# Designing a minibinder against a Eubacteriales acetyltransferase domain

A lone cysteine sits in a loop of this binding site, among aromatic side chains and many lysines and arginines. The target is an N-acetyltransferase domain-containing protein from Eubacteriales, and the sequence may cover just one of its domains. Every structure and outcome here is computed, and none is measured.

Target sequence: MEIRQANRRERKLMKKLYLRAFPKAERKPFSAMCRMAAKGMMEMLVIADQGYLVGLAITARYKDLVLLDYFAVSEVFRGQNYGSRALEMLKKRYEDKRFLLEIETPDEKASNQIQRVHRKNFYLRGGMQETGIRISLCGVPMELMSDGKDVSFEEYHDIYKYAVNPVFARKVVLIGKDVK

Starting design: DEYYSPKKFLLESLIENSEEAKRWLKKWMKAQDKEDESADDDDDDDEEEARDAAIERAWDKLMELLAKALDQ

This is the structural model for those sequences.
């Protein structure tokens, strides 16, 4: 199993998975992210095993910070621990960086609460840690998780401002910090 | 059907308060539908480039409208 930058043919396969895995409302333009990756601001990673594309990871980079923007495993390969194995490889790839991600805050009133809890448990089991930083991402309550290295909201927000989209970054808003 | 990215945002909820924003959101959704319909392996690079251009133009316009809404 390996994680690497997508070549031209792999980008086409990766795009098909991207369009299948993520609702239209969650998508940033795939071609724009490829151009950002050509500038070193993002990475378009395929997750491959035995010649098969089993998943994708798209990361945004700024200074020593890396934000996991999109992460999916193809449903064909579900139930084979590719998600947890891929997360371990992503953590290894970025071990010299501050590796970050957001999750939706678990909420008993949310229609997708089971999915929110499952995702949080997945990342906790994978060794990602709560930062205590709570964010509104375009109106959606989210929690920032890290690999255990220290990070501020301002540093996290700069990833959006400089590596993603400065207009979109204005909808990434701090809504709270846990003291303990 | 499993995705581990935690992000959910609905572009329509950000900018639905103007007729121009509604018009461009429809264009963006239509461009997304064309991408989904073209998921088959037809390998026409010119058609893919045209779809990419349409979706990026719609995205850029929606970001412009969002910026205007935030600036007032």
């Amino acid at each position: 199993m390996e994680i690497r930058q997508a070549n031209r043919r792999e980008r086409k396969l990766m795009k098909k998975l991207y369009l299948r895995a993520f609702p239209k409302a969650e998508r940033k333009p795939f071609s724009a992210m490829c151009r950002m990756a050509a500038k070193g601001m993002m990475e378009m990673l395929v997750i491959a095993d035995q010649g098969y594309l089993v998943g994708l990871a798209i990361t945004a980079r700024y200074k020593d910070l890396v934000l996991l923007d999109y992460f999916a495993v193809s449903e064909v390969f579900r139930g084979q621990n590719y998600g947890s194995r891929a997360l371990e490889m992503l953590k290894k790839r970025y071990e010299d960086k501050r590796f970050l991600l957001e999750i939706e805050t678990p909420d008993e009133k949310a229609s997708n609460q089971i999915q929110r809890v499952h995702r949080k448990n997945f990342y906790l089991r994978g060794g990602m840690q709560e930062t205590g930083i709570r964010i509104s991402l375009c109106g959606v309550p989210m929690e920032l998780m890290s690999d255990g290295k220290d990070v501020s909201f301002e540093e996290y927000h700069d990833i959006y401002k400089y590596a993603v989209n400065p207009v979109f970054a204005r909808k990434v808003v701090l809504i709270g910090k846990d003291v303990k | 059907d499993e995705y581990y990215s935690p992000k959910k945002f609905l572009l329509e909820s950000l900018i639905e308060n103007s007729e121009e924003a509604k018009r461009w959101l429809k264009k963006w959704m239509k461009a997304q539908d064309k991408e989904d319909e073209s998921a088959d392996d037809d390998d026409d690079d010119d058609e893919e480039e045209a779809r990419d251009a349409a979706i990026e133009r719609a995205w850029d316009k929606l970001m412009e409208l969002l910026a205007k809404a935030l600036d007032q």

The 72-residue binder has an N-terminal loop and three helices. In the starting model, the loop lies along target strands near Asp69 and Glu102, helix 2 faces the target's Lys24 and Arg27, and helix 3 runs from the target's Lys12 past Pro29 to Arg170. Each variant is built on the running best and compared with it.

## Helix 3 at the target's Arg35

The first variant swaps the binder's Glu56 to Asn, and predicted affinity decreases. Glutamate forms a salt bridge with the target's Arg35 and a hydrogen bond with Ser31. Asparagine keeps the Ser31 bond and adds one to the backbone of Ala32, but only rests against Arg35. The shorter, neutral side chain probably cannot make up for the lost charge pair, and the starting design remains the running best.

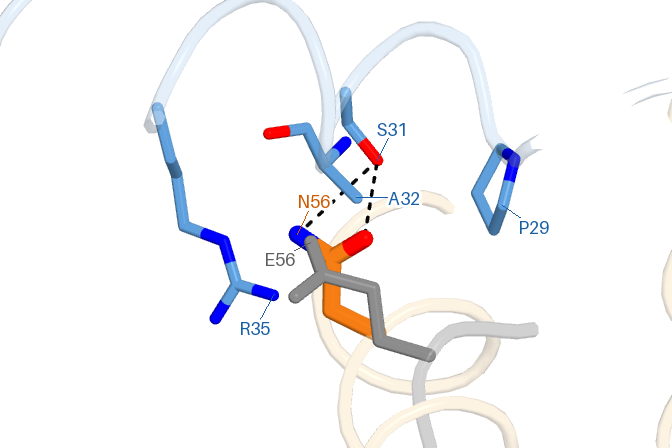
Glu56 to Asn beside the target's Pro29, Ser31, Ala32 and Arg35, with the old side chain in gray, the new one in orange and target residues in blue. The close-ups each come from a single predicted structure, whose polar contacts are dashed; a bond that most other predictions lack is treated as absent in the text.

## The N-terminal loop and helices 2 and 3

Ser5 to Ala in the loop, Lys34 to Ala in helix 2 and Asp60 to Tyr in helix 3 together improve predicted binding. Ser5 lies against the target's Phe22 and Tyr70 and hydrogen-bonds to the backbone of Asp69 and Phe71, whereas alanine holds no lasting contact. Position 34 is off the interface either way. Tyr60 grazes the target's Ala32, Arg35 and Asn165, where aspartate has no stable partner.

Elsewhere, the binder's Trp28 gains contact with the target's Ala25, and its Gln32 bonds to the backbone of Lys24, while Pro6, Lys8 and Trp59 lose some packing. A shift in pose may contribute, but no single swap can take the credit. All three carry forward into the new running best.

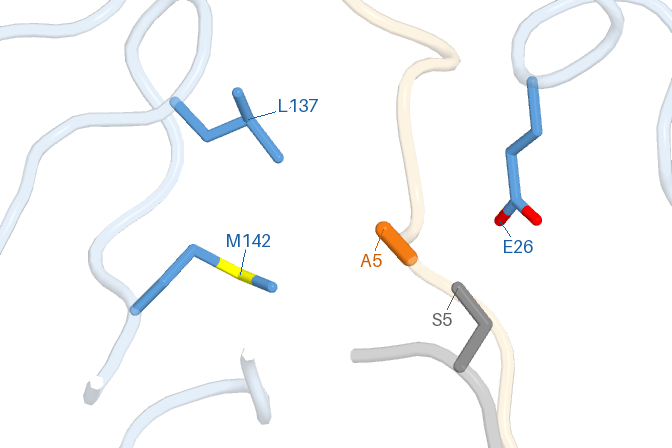
Ser5 to Ala with the target's Glu26, Leu137 and Met142, the old binder superposed on the new pose.

Ala39 to Leu, in helix 2, leaves predicted binding unchanged. Leucine packs against the target's Lys16 and Leu19, which alanine only brushes, while the binder's Lys7 loses its salt bridge to Asp69. The extra packing brings no net benefit, so Ala39 stays.

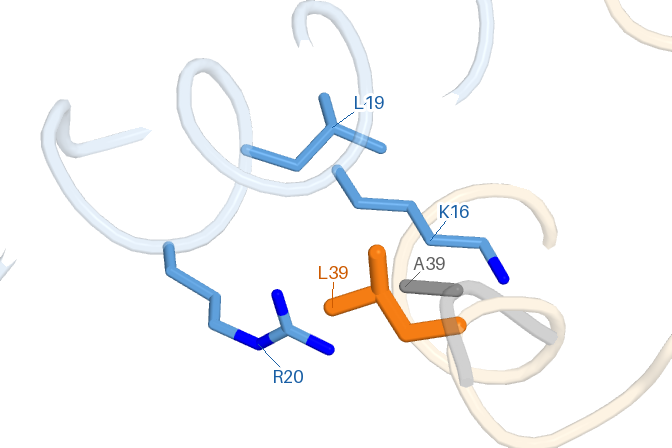
Ala39 to Leu beside the target's Lys16, Leu19 and Arg20.

With Asp1 to Met at the tip of the loop, the design scores about level with the running best. Aspartate skims the target's His118 and Phe122, while methionine settles on Ala21 and Ala72. The binder's Tyr3 and Ala5 also meet the target's Phe22, but Gln32 loses its bond to Lys24. The terminus seems able to rearrange at little cost, and the swap is not kept.

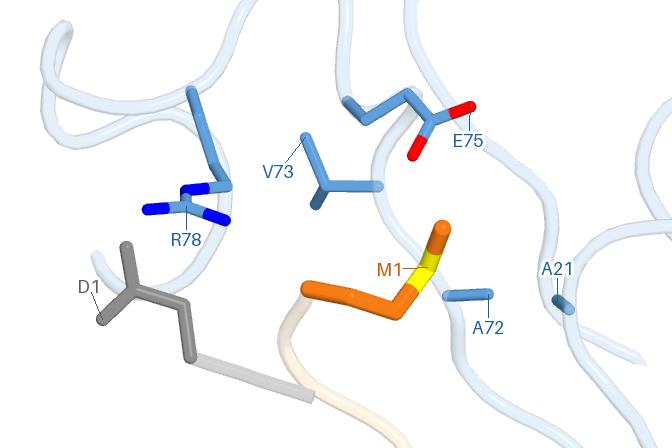
Asp1 to Met with the target's Ala21, Ala72, Val73, Glu75 and Arg78, the old binder superposed on the new pose.

Ala5 to Lys likewise makes no clear difference to predicted affinity. Where alanine has no regular partner, lysine lightly touches the target's Phe22, Phe71 and Tyr123 without forming a salt bridge. The neighboring Tyr4 gains packing on the target's Phe71, Gly83 and Phe122, to no apparent advantage. Ala5 remains.

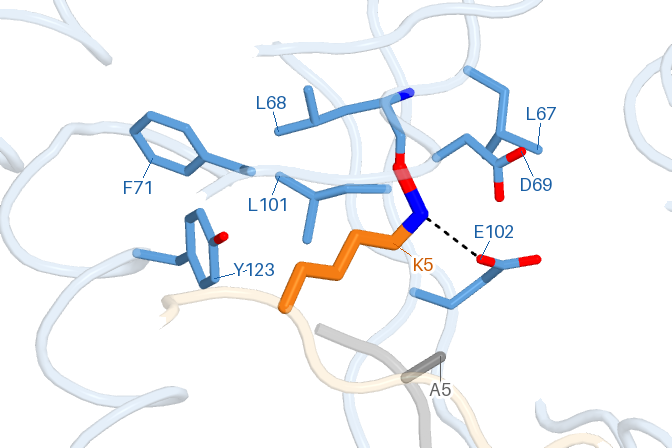
Ala5 to Lys with the target's Leu67, Leu68, Asp69, Phe71, Leu101, Glu102 and Tyr123, the old binder superposed on the new pose.

## Helix 3 at the target's Pro29

The variant with Ile55 to Val is expected to be a stronger binder. Both side chains rest on the target's Pro29, and with valine the binder's Trp59, one helical turn along, regains contact with the target's Lys28. Removing a methyl group may let the helix sit more snugly over this loop while keeping a hydrophobic partner for the proline ring. This variant becomes the running best.

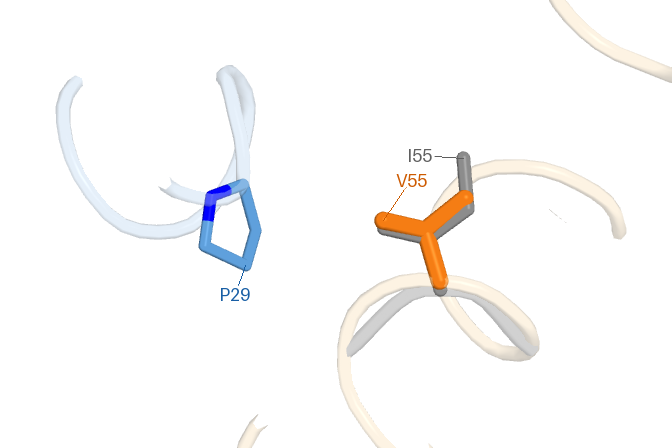
Ile55 to Val beside the target's Pro29.

## The target's Arg8, Lys12 and Lys15

Predicted binding is weaker when Leu10 to Val in the loop is combined with Glu35 to Ala in helix 2 and Asp52 to Asn in helix 3. Leucine and valine both just reach the target's Cys138. The binder's Glu35 and Asp52, however, each form a salt bridge with the target's Lys15. Ala35 keeps only a trace of glutamate's packing on Leu19, and Asn52 offers Lys15 a neutral hydrogen bond.

The binder's Trp28 also leaves Ala25, and its Asp45 leaves Arg8. Stripping negative charge from around Lys15 is the likeliest cause, although the swaps are not tested separately. None is kept.

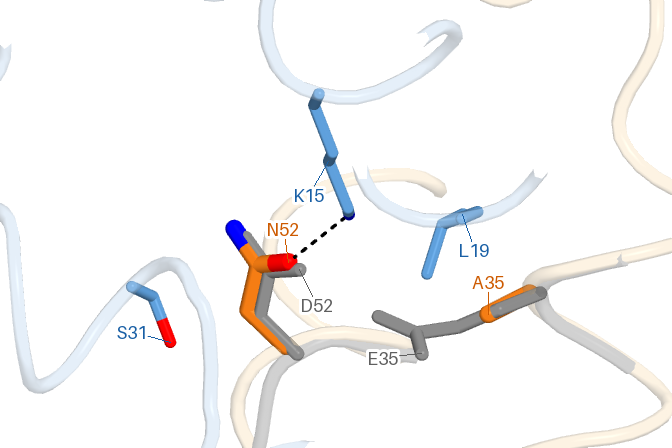
Asp52 to Asn and Glu35 to Ala beside the target's Lys15, Leu19 and Ser31.

Asp45 to Tyr, in helix 3, has essentially no effect on predicted affinity. Aspartate pairs with the target's Arg8 and Lys12, and tyrosine makes no sustained contact at all. These salt bridges appear dispensable, perhaps because they lie at the edge of the interface, where water competes for the charges. The running best keeps Asp45.

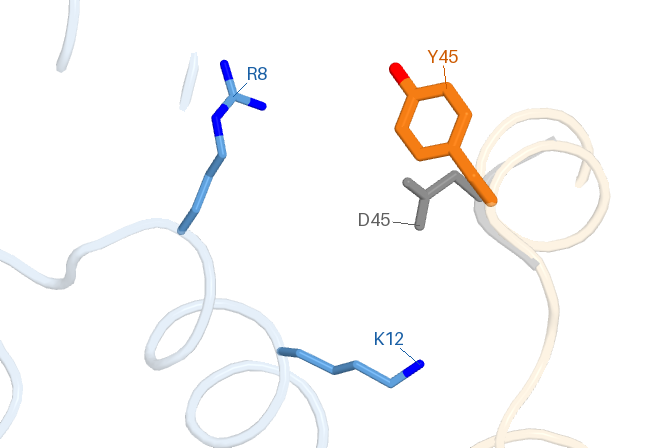
Asp45 to Tyr beside the target's Arg8 and Lys12.

## The target's Asp69, Glu102 and Ser31

A variant carrying Lys7 to Glu in the loop, with Asp52 to Arg and Tyr60 to Phe in helix 3, scores below the running best. Lys7 forms salt bridges with the target's Asp69 and Glu102 and packs on Leu137. Glutamate, which those acids would tend to repel, lies against Phe168 instead. Arg52 still touches the target's Ser31 but cannot pair with Lys15, while Phe60 meets Ala32 just as tyrosine does. The two charge reversals are the more plausible culprits, though their shares are unknown, and the variant is dropped.

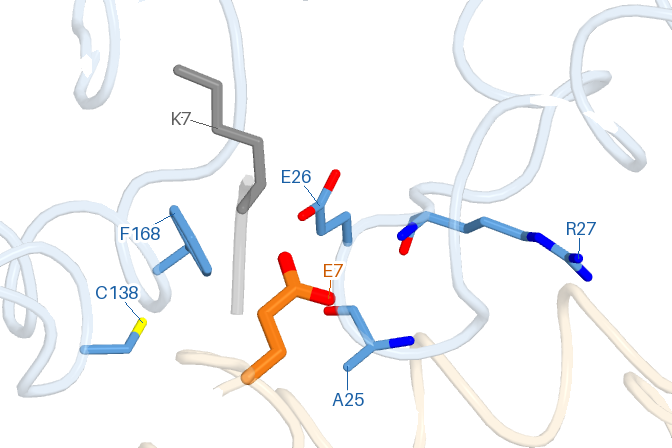
Lys7 to Glu with the target's Ala25, Glu26, Arg27, Cys138 and Phe168, the old binder superposed on the new pose.

Predicted affinity decreases sharply with Gln32 to His in helix 2, plus Glu48 to Tyr and Glu56 to Tyr in helix 3. In the running best, Gln32 bonds to the backbone of the target's Lys24, Glu48 pairs with Lys15, and Glu56 engages Pro29, Ser31, Ala32 and Arg35. The variant has no reliable modelled pose, so its contacts cannot be read. Trading two acids for bulky neutral rings may cost both charge pairing and fit. These swaps are discarded.

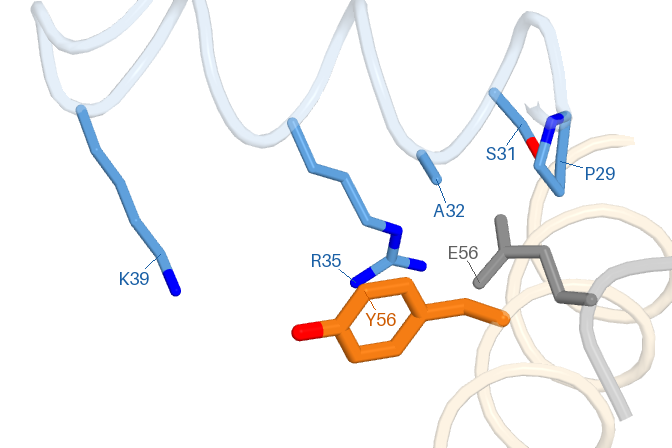
Glu56 to Tyr with the target's Pro29, Ser31, Ala32, Arg35 and Lys39.

## The N-terminal loop and its flanking contacts

Tyr4 to Ile scores on a par with the running best. Tyrosine packs on the target's Phe22 and hydrogen-bonds through its backbone to Arg119, whereas isoleucine makes only glancing contact with Phe71 and Ala72. An aromatic ring does not seem necessary here, but the swap offers no gain and Tyr4 stays.

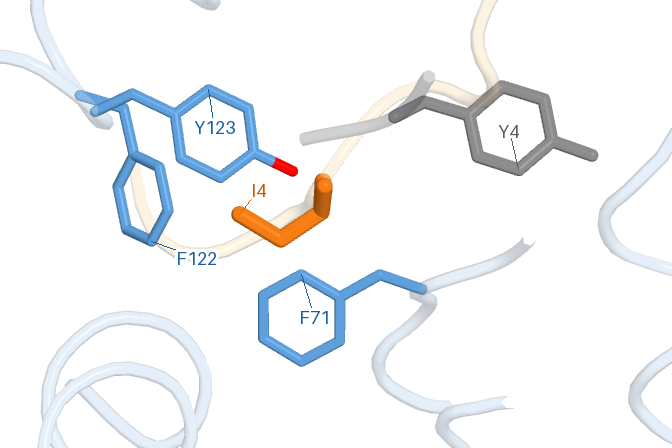
Tyr4 to Ile with the target's Phe71, Phe122 and Tyr123, the old binder superposed on the new pose.

Predicted binding is also unchanged by Leu10 to Ile. A faint contact with the target's Cys138 gives way to an equally faint one with Ala25. The binder's Tyr3 gains packing on Ala21 and Phe22, and its Tyr4 gains a backbone bond to Phe71, while Trp59 loses the target's Lys28. These changes may offset one another, and Leu10 is retained.

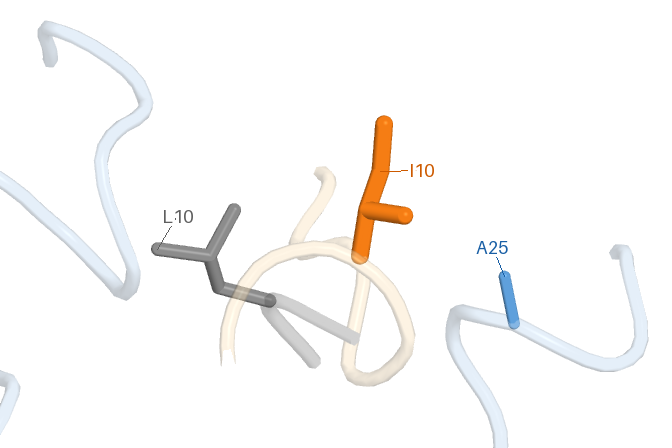
Leu10 to Ile with the target's Ala25, the old binder superposed on the new pose.

Phe9 to Leu in the loop, Ser13 to Thr in helix 1 and Glu56 to Gln in helix 3 together reduce predicted binding. Leu9 keeps phenylalanine's backbone bond to the target's Ala25 and its packing on Phe168, and adds contact with Glu26, Arg27 and Lys28. Thr13 loses serine's slight touch on Lys171. Gln56 hydrogen-bonds to the target's Ser31 and Arg35, but the salt bridge is gone.

Since glutamine matches glutamate in length, this result and the earlier asparagine swap suggest that charge matters at position 56. The other swaps could contribute, as could packing lost by the binder's Trp28, Met29 and Trp59. The running best stands.

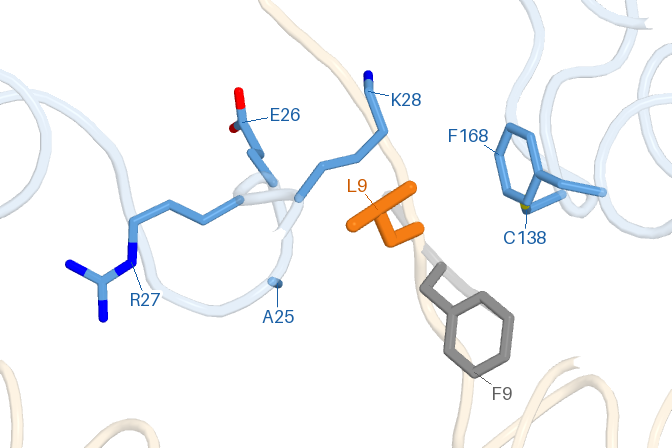
Phe9 to Leu beside the target's Ala25, Glu26, Arg27, Lys28, Cys138 and Phe168.

Combining Asp1 to Met and Tyr4 to Ile with Glu35 to Arg gives a design expected to be a much weaker binder. Position 1 only skims the target's Arg78 before and after, and Ile4 again trades tyrosine's contacts for a light touch on Phe71 and Ala72. The binder's new Arg35 still packs on Leu19, but loses the Lys15 salt bridge and brings positive charge close to the target's Arg27. The binder's Asp52 and Val55 also slip off Ser31 and Pro29.

Each loop swap is neutral alone, the methionine on an earlier running best, so the charge reversal is the probable cause. A combined effect remains possible, and nothing carries forward.

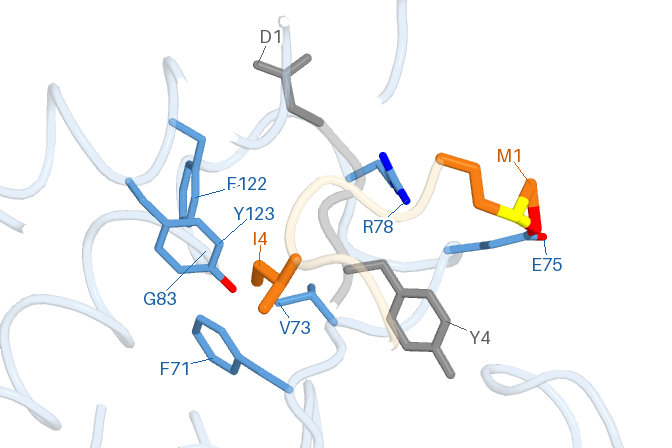
Tyr4 to Ile and Asp1 to Met with the target's Phe71, Val73, Glu75, Arg78, Gly83, Phe122 and Tyr123.

The variant with Lys8 to Met in the loop, Asp33 to Val in helix 2 and Trp59 to Ile in helix 3 scores far below the running best. Before the swaps, Lys8 rests on the target's Val140, Asp33 pairs with Lys24, and Trp59 spans Lys28, Pro29 and Asn165. Afterward, the model cannot place the binder with confidence. Losing both a salt bridge and a broad aromatic surface could explain this, but the effects cannot be separated. The variant is set aside.

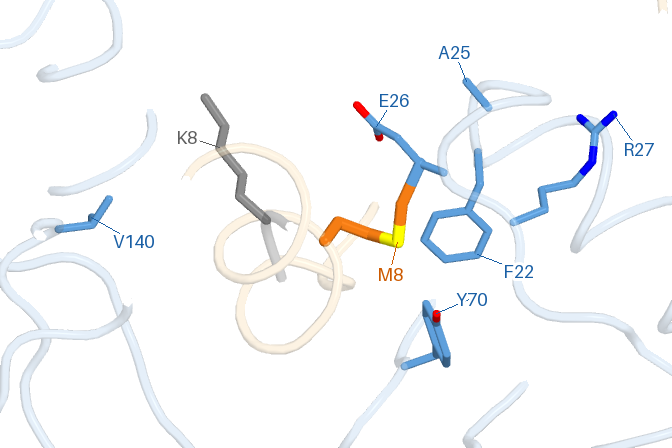
Lys8 to Met with the target's Phe22, Ala25, Glu26, Arg27, Tyr70 and Val140.

## The whole interface

The best design overall carries Ser5 to Ala, Lys34 to Ala, Asp60 to Tyr and Ile55 to Val. Its predicted binding is stronger than that of the starting design, and its interface is modelled with confidence.

Final design: DEYYAPKKFLLESLIENSEEAKRWLKKWMKAQDAEDESADDDDDDDEEEARDAAVERAWYKLMELLAKALDQ

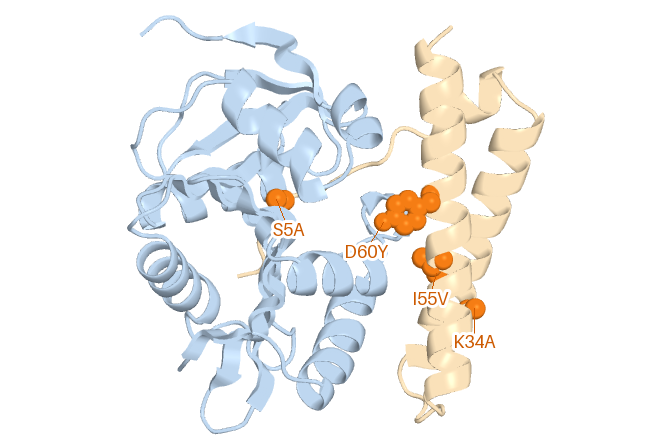
The final complex, with the target in pale blue, the binder in pale orange and the side chains that differ from the start as orange spheres.

The predictions favor acidic side chains facing the target's basic surface. The clearest case is the binder's Glu56, which pairs with the target's Arg35. Variants with several swaps also support the binder's Glu35 and Asp52 at Lys15 and, less directly, Glu48 at Lys15 and Asp33 at Lys24. The target's acidic Asp69 and Glu102 appear to call for the opposite charge, supplied by the binder's Lys7.

Over the target's Pro29, the models prefer the compact Val55 to isoleucine. The binder's Trp59 is worth retaining beside it, although it is never swapped alone. The binder's Met63, Leu66, Leu70 and Asp71 extend the interface toward the target's Val167, Phe168 and Arg170, but are untested.

Binder positions 1, 4, 5, 10, 39 and 45 accept the single swaps tried without a predicted gain, so extra contacts there seem to count for little. The predictions argue most against neutralizing the central acids, placing positive charge near the target's Lys15 and Arg27, and putting an acid at binder position 7.